Designing a minibinder for a CBS domain-containing protein

The target, a CBS domain-containing protein from Candidatus Thermoplasmatota, has this sequence: MLVKEVMSKNPVTINFKQTVLDACKIYKENKVGCIIVTDEDRCIGLVTERDIIERTICEGRDPKTTQIFEIMSSDLKTVHALDNLEKAIEIMKQNNIKKLPVLKEESIIGIITVTDISEARPDLSKRFIDSWVKTRWSD

The starting design is a 72-residue minibinder: GPPPDPARSDAIVKDVTGIQFDFEKQGAGAAAWRALVARIRRYLEFVPLTESPERILRHYLRVAQRRARELQ

Modelled complex:
Amino acid sequence: MLVKEVMSKNPVTINFKQTVLDACKIYKENKVGCIIVTDEDRCIGLVTERDIIERTICEGRDPKTTQIFEIMSSDLKTVHALDNLEKAIEIMKQNNIKKLPVLKEESIIGIITVTDISEARPDLSKRFIDSWVKTRWSD
Amino acid sequence: GPPPDPARSDAIVKDVTGIQFDFEKQGAGAAAWRALVARIRRYLEFVPLTESPERILRHYLRVAQRRARELQ
């Protein structure tokens, strides 16, 4: 099974020049766990609601004037659209992450999540989810 | 060599994107864009970068090179 067959298409994105306030408005209108930061079609970063809280609000920055590139994370793990689903699972496990941007060449074309994998392959997701629960709660 | 540091890699991407943002806003000339080319080349040569930051810097290297040529 290929990543492109399981991924969510049309990921929620924001241009790197836009403001933190713009990202807040996107979160207000969309039920997403992260926003992909783009320059044209290229993925250059990712921003979460926690990033906004910690890197803008807690730092005393003004959301109206702070650009997204100032607070984004650019050390991303990604997968290629033609990668096998098992590769995406392994990257998620190794890096303790639940979402991966999906690239075709250098362009963002989707996002694959633990939820997407759960819906497509419950057998793989069961082992994956069980591993995450053990790691997080440590008996 | 030392392993790539994610925090340093992030900081370098922010440095480059911030400079590009300022140059586009101010309408910077060819000499400024050539200076950015040199800065990106030094990062790529001397700093171990994680995978996505390296890819992003190579993109901005190409952008800065193109801007410099267009403005000559």
């Amino acid at each position: 099974m290929l990543v492109k067959e399981v991924m969510s298409k049309n990921p929620v994105t924001i241009n790197f020049k836009q403001t933190v306030l713009d990202a807040c408005k996107i979160y207000k209108e969309n039920k997403v766990g992260c926003i992909i930061v783009t320059d044209e079609d290229r993925c250059i970063g990712l921003v979460t609601e926690r990033d906004i809280i910690e890197r803008t609000i807690c730092e005393g920055r003004d959301p109206k004037t702070t650009q997204i590139f100032e607070i984004m994370s650019s050390d991303l793990k990604t997968v290629h659209a033609l990668d096998n689903l098992e590769k995406a699972i392994e990257i998620m496990k190794q890096n303790n992450i639940k979402k991966l941007p999906v690239l075709k060449e250098e362009s963002i074309i989707g996002i694959i999540t633990v939820t997407d994998i759960s819906e497509a392959r419950p057998d793989l997701s069961k082992r994956f989810i069980d591993s995450w629960v053990k790691t997080r709660w440590s008996d | 060599g030392p392993p790539p540091d994610p925090a340093r890699s992030d900081a370098i991407v922010k440095d480059v994107t911030g400079i590009q943002f300022d140059f586009e806003k101010q309408g910077a000339g060819a000499a400024a864009w050539r200076a950015l080319v040199a800065r990106i080349r030094r990062y790529l040569e001397f700093v171990p970068l994680t995978e996505s930051p390296e890819r992003i810097l190579r993109h901005y290297l190409r952008v800065a090179q193109r801007r410099a040529r267009e403005l000559q």

The binder meets the target mainly through its first and third helices. Helix 1 lies along the target's F16, K17, F69 and the stretch from E70 to D75. Helix 3 faces the target's strand residues D39, R42, C43 and I44, and reaches L76 and E106. None of these binders has been made or tested, so every structure and binding effect is a prediction. Each mutant is built on and compared with the template, the best design so far.

1. What is changing Y to F at position 60 predicted to do to the strength of the complex? It weakens it greatly, and no reliable pose emerges. In the template, this helix 3 tyrosine rests against the target's D39 and hydrogen bonds to it. Phenylalanine lacks the hydroxyl, so the bond probably matters in this setting. The starting design remains the template.

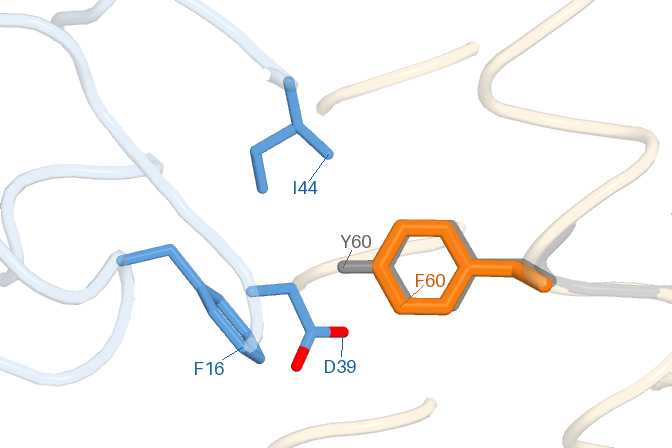
Y to F at position 60, overlaid on the template's pose near the target's F16, D39 and I44, with the old side chain gray, the new one orange and target residues blue. In every panel, a dashed line is a polar contact in that particular model; the description keeps to bonds found in a majority of the models.

2. Is Q to E at position 20 deleterious to predicted binding? Yes, severely, with no dependable placement of the binder. The helix 1 glutamine only grazes the target's F16 and D39. Glutamate is similar in size, but its negative charge would likely repel D39. The change is dropped.

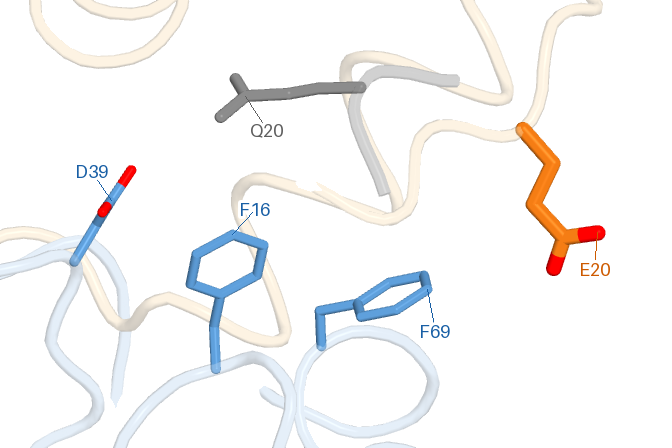
Q to E at position 20, overlaid on the template's pose near the target's F16, D39 and F69.

3. Is the mutant with T to A at position 17 and F to Y at position 21 worth pursuing? Yes, it is predicted to bind better, and it becomes the template. Both helix 1 positions keep their target partners: F16 and F69 for the alanine, and K17, Q67 and F69 for the tyrosine. The differences lie elsewhere. The binder's Q20 now leans on the target's F16, and binder residues Q20 and H59 hydrogen bond to the target's D39, while Y60 stops doing so. Hydrogen bonds to the target's R42 and D75 backbone are also lost. The smaller alanine may let the helix settle differently, but this mutant cannot separate the two changes.

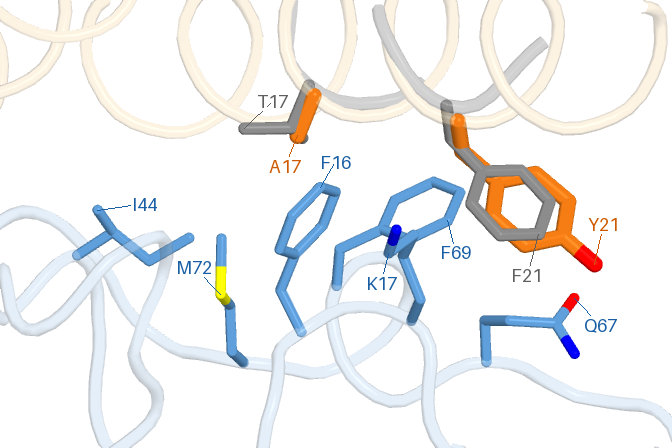
T to A at position 17 and F to Y at position 21, with the target's F16, K17, Q67 and F69.

4. Do Y to F at position 21 and Y to F at position 60 improve predicted binding? Yes, greatly, and both are carried forward. The restored F21 keeps the same partners, while F60 lies against the target's I44, as the tyrosine did, and also touches D39. This design differs from mutant 1 only by alanine at position 17, so that alanine is what makes F60 workable. A plausible reason is that the binder's Q20 and H59 now satisfy the target's D39, leaving the hydroxyl unneeded beside nonpolar I44.

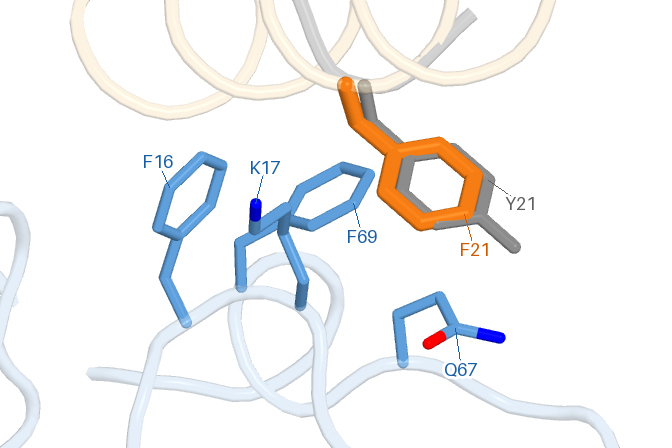
Y to F at position 21, with the target's F16, K17, Q67 and F69.

5. How do G to W at position 18 and P to K at position 53 affect the modelled strength of the complex? They weaken it sharply and are discarded. The helix 1 glycine hardly reaches the target's F69, whereas tryptophan presses on F69 and E70. In helix 3, lysine keeps proline's contacts with the target's S74 and D75 and adds a salt bridge to D75. However, the binder's P6 leaves D75, and its K14 swaps a backbone bond from the target's M72 to E70. Added bulk or the loss of a rigid proline may outweigh the new contacts.

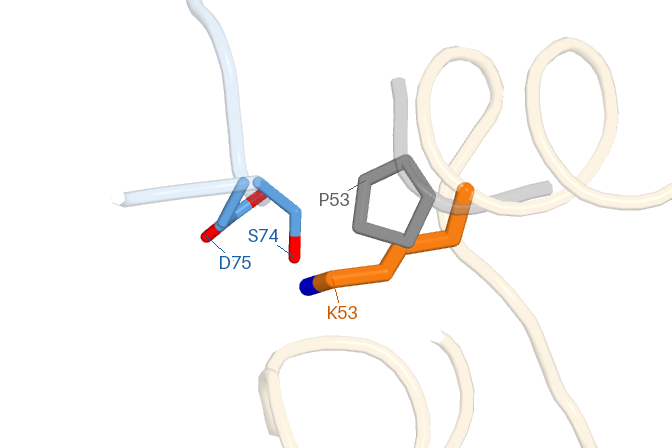
P to K at position 53, with the target's S74 and D75.

6. Are F to D at position 21 and E to T at position 24 expected to harm binding? Yes, badly, and the complex has no trustworthy pose. In the template, F21 covers the target's K17, Q67 and F69, and E24 forms a salt bridge with K17. Aspartate offers little nonpolar surface and threonine has no charge, so this part of helix 1 probably loses both holds. Neither change is kept.

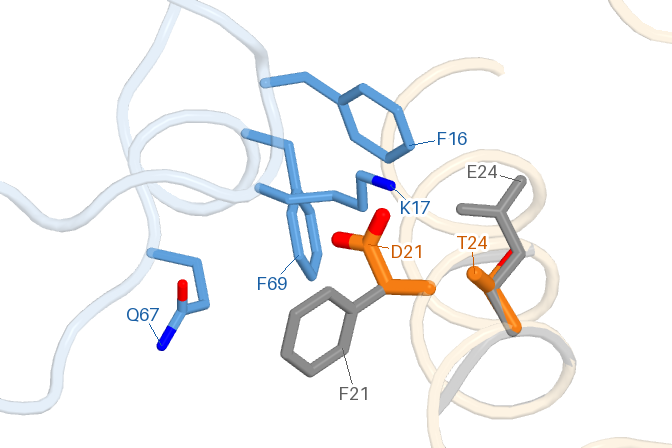
F to D at position 21 and E to T at position 24, overlaid on the template's pose near the target's F16, K17, Q67 and F69.

7. Is the mutant with K to L at position 14 and F to M at position 21 worth pursuing? No, predicted binding is far worse, and the binder's placement is uncertain. The template's K14 hydrogen bonds to the backbone of the target's M72, despite sitting near the target's positive R55. Leucine removes the like charge but cannot make that bond, and methionine replaces a flat ring beside the target's F69 with a flexible chain. Either loss could be responsible.

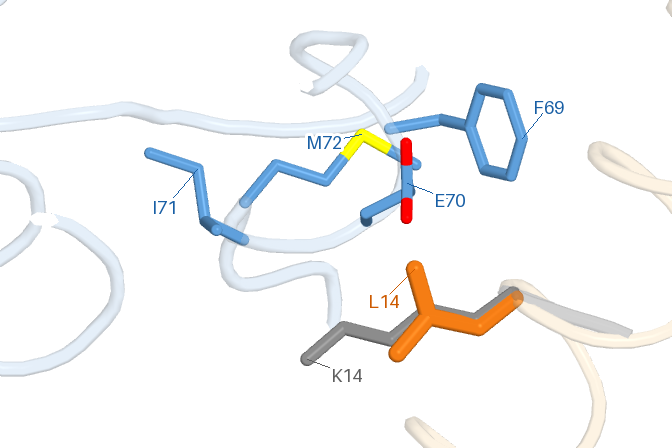
K to L at position 14, overlaid on the template's pose near the target's F69, E70, I71 and M72.

8. Does F to Q at position 21 improve binding in the prediction? No, it makes binding worse, and F21 stays. Glutamine still touches the target's K17, Q67 and F69. With the partners unchanged, the likely difference is the quality of the fit: a polar amide suits F69 and the hydrocarbon stem of K17 less well than an aromatic ring does.

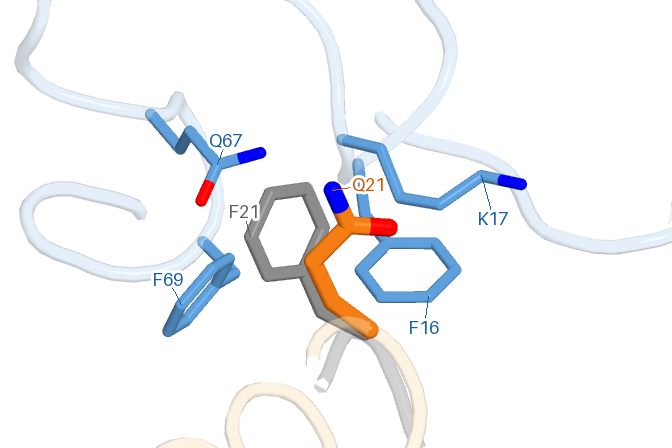
F to Q at position 21, with the target's F16, K17, Q67 and F69.

9. What does Q to A at position 72 do to the computed strength of the complex? It strengthens it, and this mutant becomes the template. Position 72 is the binder's last residue, and neither side chain makes lasting contact with the target. The contacts do not explain the gain.

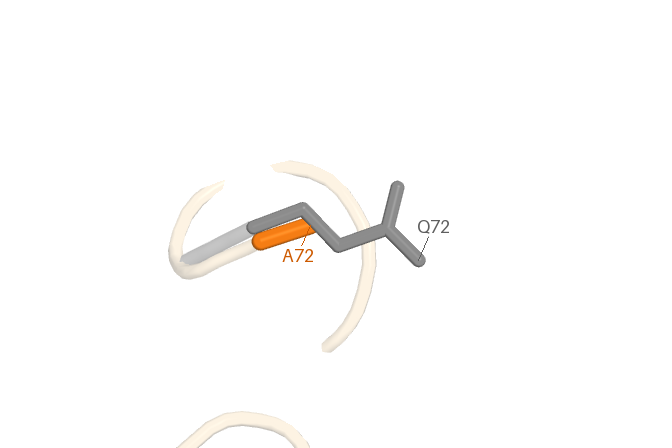
Q to A at position 72, with no target residue close enough to draw.

10. Are A to Q at position 17 and I to V at position 56 predicted to be deleterious? Yes, strongly, and the binder adopts a different pose. In the template, A17 sits against the target's F16 and F69, and I56 against its I44. Glutamine instead contacts the target's E70 and hydrogen bonds to the backbone of F69, E70 and M72, while valine takes over F16 and F69. Glutamine may be too long for the original fit, though the shorter valine could also loosen it. Both are rejected.

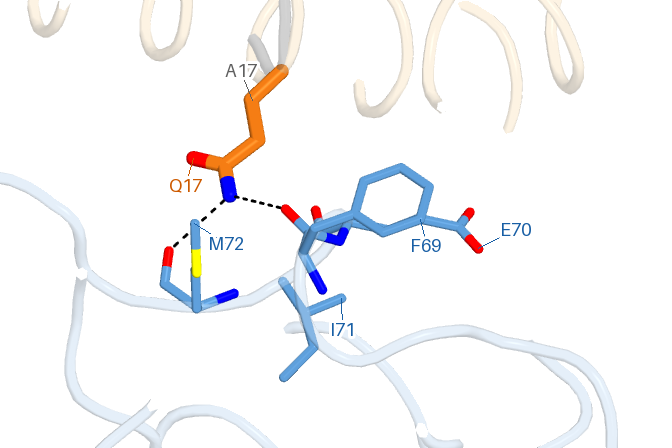
A to Q at position 17, with the old binder overlaid on the new pose near the target's F69, E70, I71 and M72.

11. Is the mutant with K to P at position 14 and R to F at position 66 one to pursue? No, it is expected to bind far worse, and no convincing pose appears. The template's K14 touches the target's E70 and bonds to its M72 backbone, while R66 in helix 3 forms a salt bridge with the target's E40. The new side chains can make neither polar link, and proline may also distort helix 1.

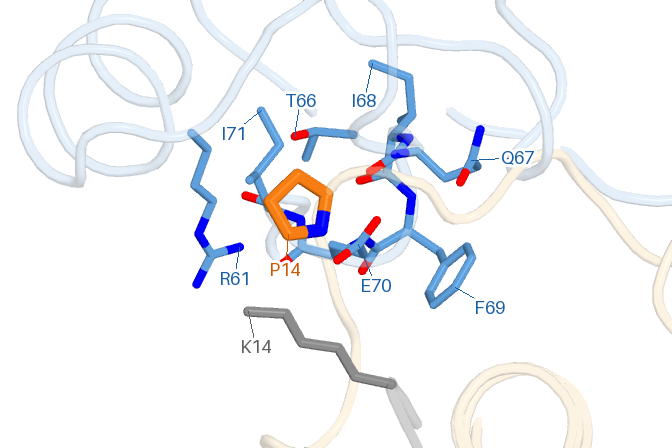
K to P at position 14, overlaid on the template's pose near the target's F69, E70 and I71.

12. Does S to D at position 52 improve modelled binding? No, it makes binding much worse, and the serine is retained. Near the start of helix 3, S52 nestles against the target's L76 and hydrogen bonds to its backbone. Aspartate holds no stable contact, the pose shifts, and the binder's R55 leaves the target's L103. Aspartate cannot donate a hydrogen bond as serine can, and the target's nearby D75 may repel it.

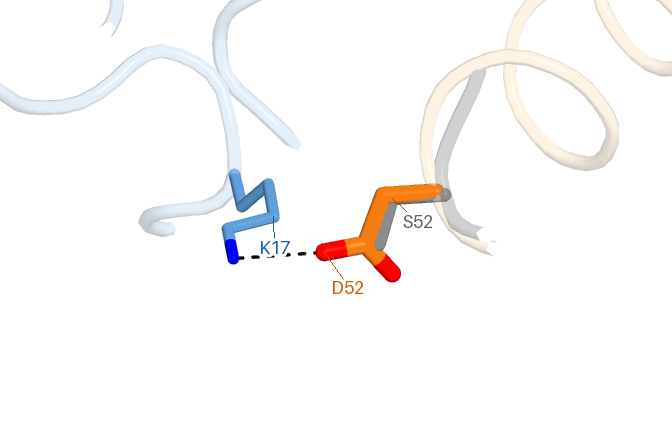
S to D at position 52, with the old binder overlaid on the new pose near the target's K17.

13. What are R to E at position 55 and H to E at position 59 expected to do to the complex? They weaken it greatly, leaving its arrangement unresolved, and are dropped. In helix 3, the template's R55 bonds to the target's C43 backbone and lies against L103 and E106. Its H59 touches the target's R42 and bonds to both the side chain and backbone of D39. Two glutamates would probably lose these bonds and be repelled by D39 and E106.

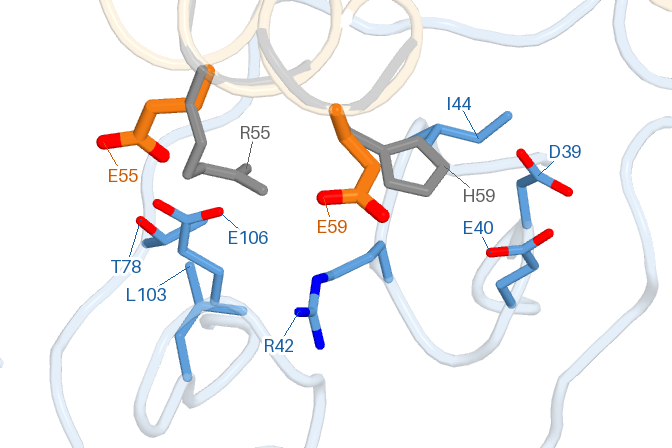
R to E at position 55 and H to E at position 59, overlaid on the template's pose near the target's D39, R42, L103 and E106.

14. Is V to Y at position 13 deleterious to computed binding? Yes, markedly, so valine stays. This helix 1 valine rests on the target's S74. Tyrosine keeps that contact, adds the target's M72 and bonds to its I44 backbone. But the binder's T50 loses its hydrogen bond to the target's D75, and P53 lifts off S74 and D75. The large ring seems to pry this neighboring patch away, costing more than it gains.

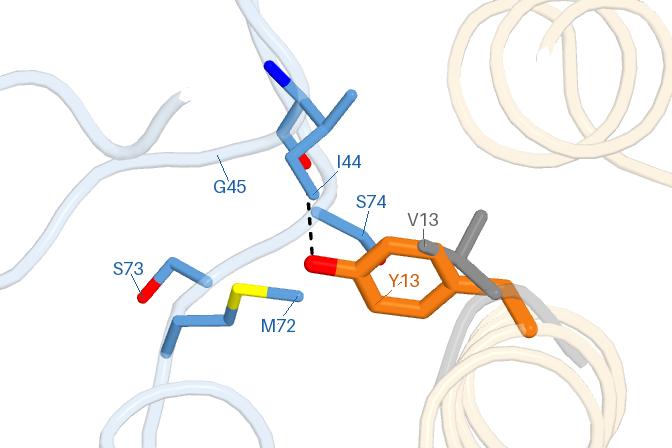
V to Y at position 13, with the target's I44, M72 and S74.

15. Is the mutant with D to L at position 10 and K to R at position 14 worth taking forward? No, it is predicted to bind worse. In helix 1, leucine touches the target's S74 but loses aspartate's hydrogen bond to that residue's backbone. Arginine keeps lysine's contacts, including the like charge near the target's R55, and adds I71 and a backbone bond to E70. The lost bond is a plausible cause, but neither change is tried alone.

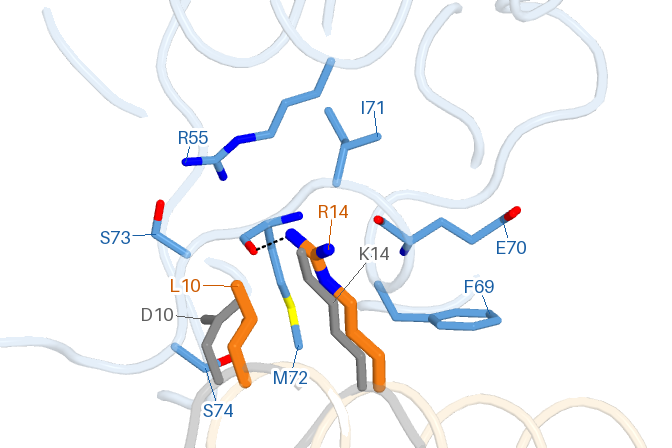
D to L at position 10 and K to R at position 14, with the target's R55, E70, M72 and S74.

16. Does R to M at position 55 improve predicted binding? No, it makes binding worse, and the template stands. Methionine only brushes the target's E106, giving up arginine's bond to the C43 backbone and its contact with L103. Small gains at the target's M72 and S74 do not compensate. The position appears to need a long hydrogen bond donor, with a positive charge that suits E106.

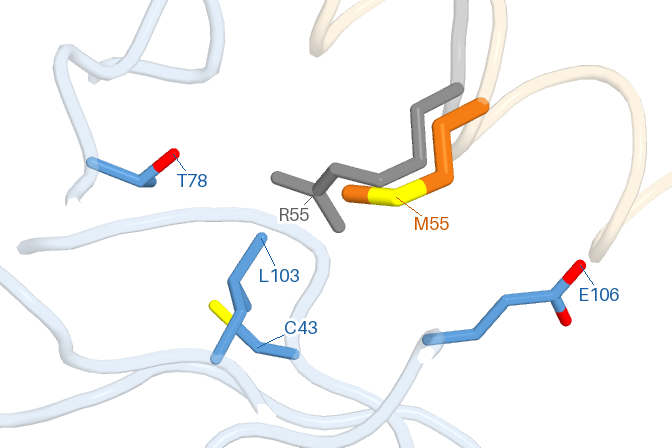
R to M at position 55, with the target's C43, L103 and E106.

17. What does D to Q at position 10 do to the predicted strength of the complex? Nothing notable, so aspartate stays. Glutamine preserves the bond to the target's S74 backbone and adds contact and a backbone bond with D75. Meanwhile, the binder's K14 moves away from the target's R55 and trades its M72 bond for one to E70. Hydrogen bonding seems to matter more than charge at position 10.

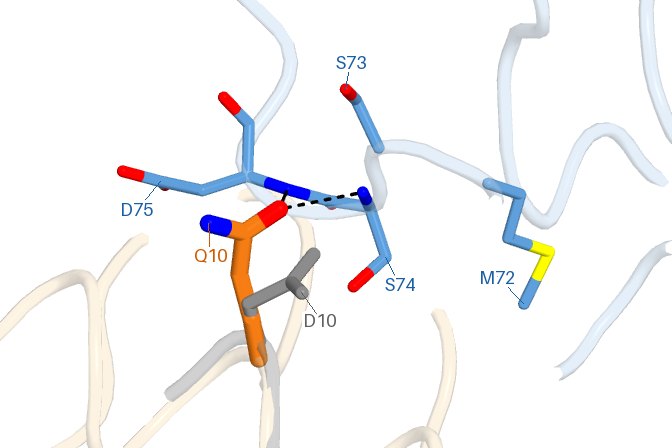
D to Q at position 10, with the target's S74 and D75.

The best design overall is mutant 9, which carries T to A at position 17, Y to F at position 60 and Q to A at position 72. It is predicted to bind far better than the starting design, with a confidently modelled interface.

Its sequence is: GPPPDPARSDAIVKDVAGIQFDFEKQGAGAAAWRALVARIRRYLEFVPLTESPERILRHFLRVAQRRARELA

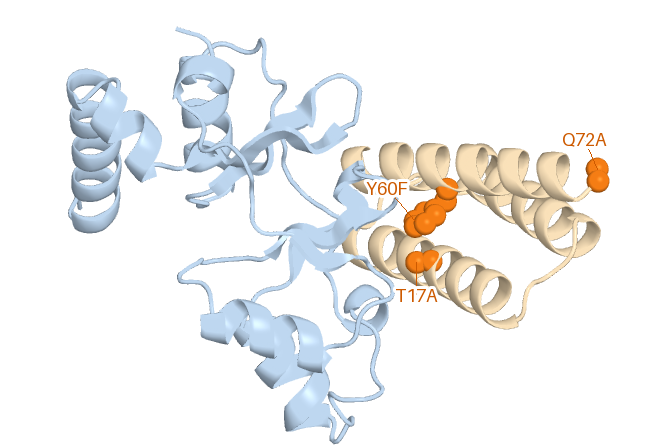
The final complex, with the target pale blue, the binder pale orange and side chains that differ from the start shown as orange spheres.

For this target, the predictions favor close nonpolar packing bordered by polar contacts. Binder position 17 does best with a small alanine against the target's F16 and F69, and position 21 with an aromatic ring beside F69. Position 56 places an isoleucine on the target's I44, and phenylalanine works next to it at position 60 when position 17 is alanine.

Around that core, the predictions favor binder Q20 and H59 as hydrogen bond partners for the target's D39. The binder's S52 and R55 bond to the target's backbone, as do a polar residue at position 10 and, on less direct evidence, K14. Binder E24, R62 and R66 add salt bridges to the target's K17, E106 and E40, respectively, though none is tested alone.

The predictions disfavor negative charge at binder positions 20 and 52, and in the pair 55 and 59, all near acidic target residues. They also disfavor a bulky ring at position 13 and the loss of the ring at position 21. Extra contacts are no guarantee of a gain, especially when they displace ones the binder already makes.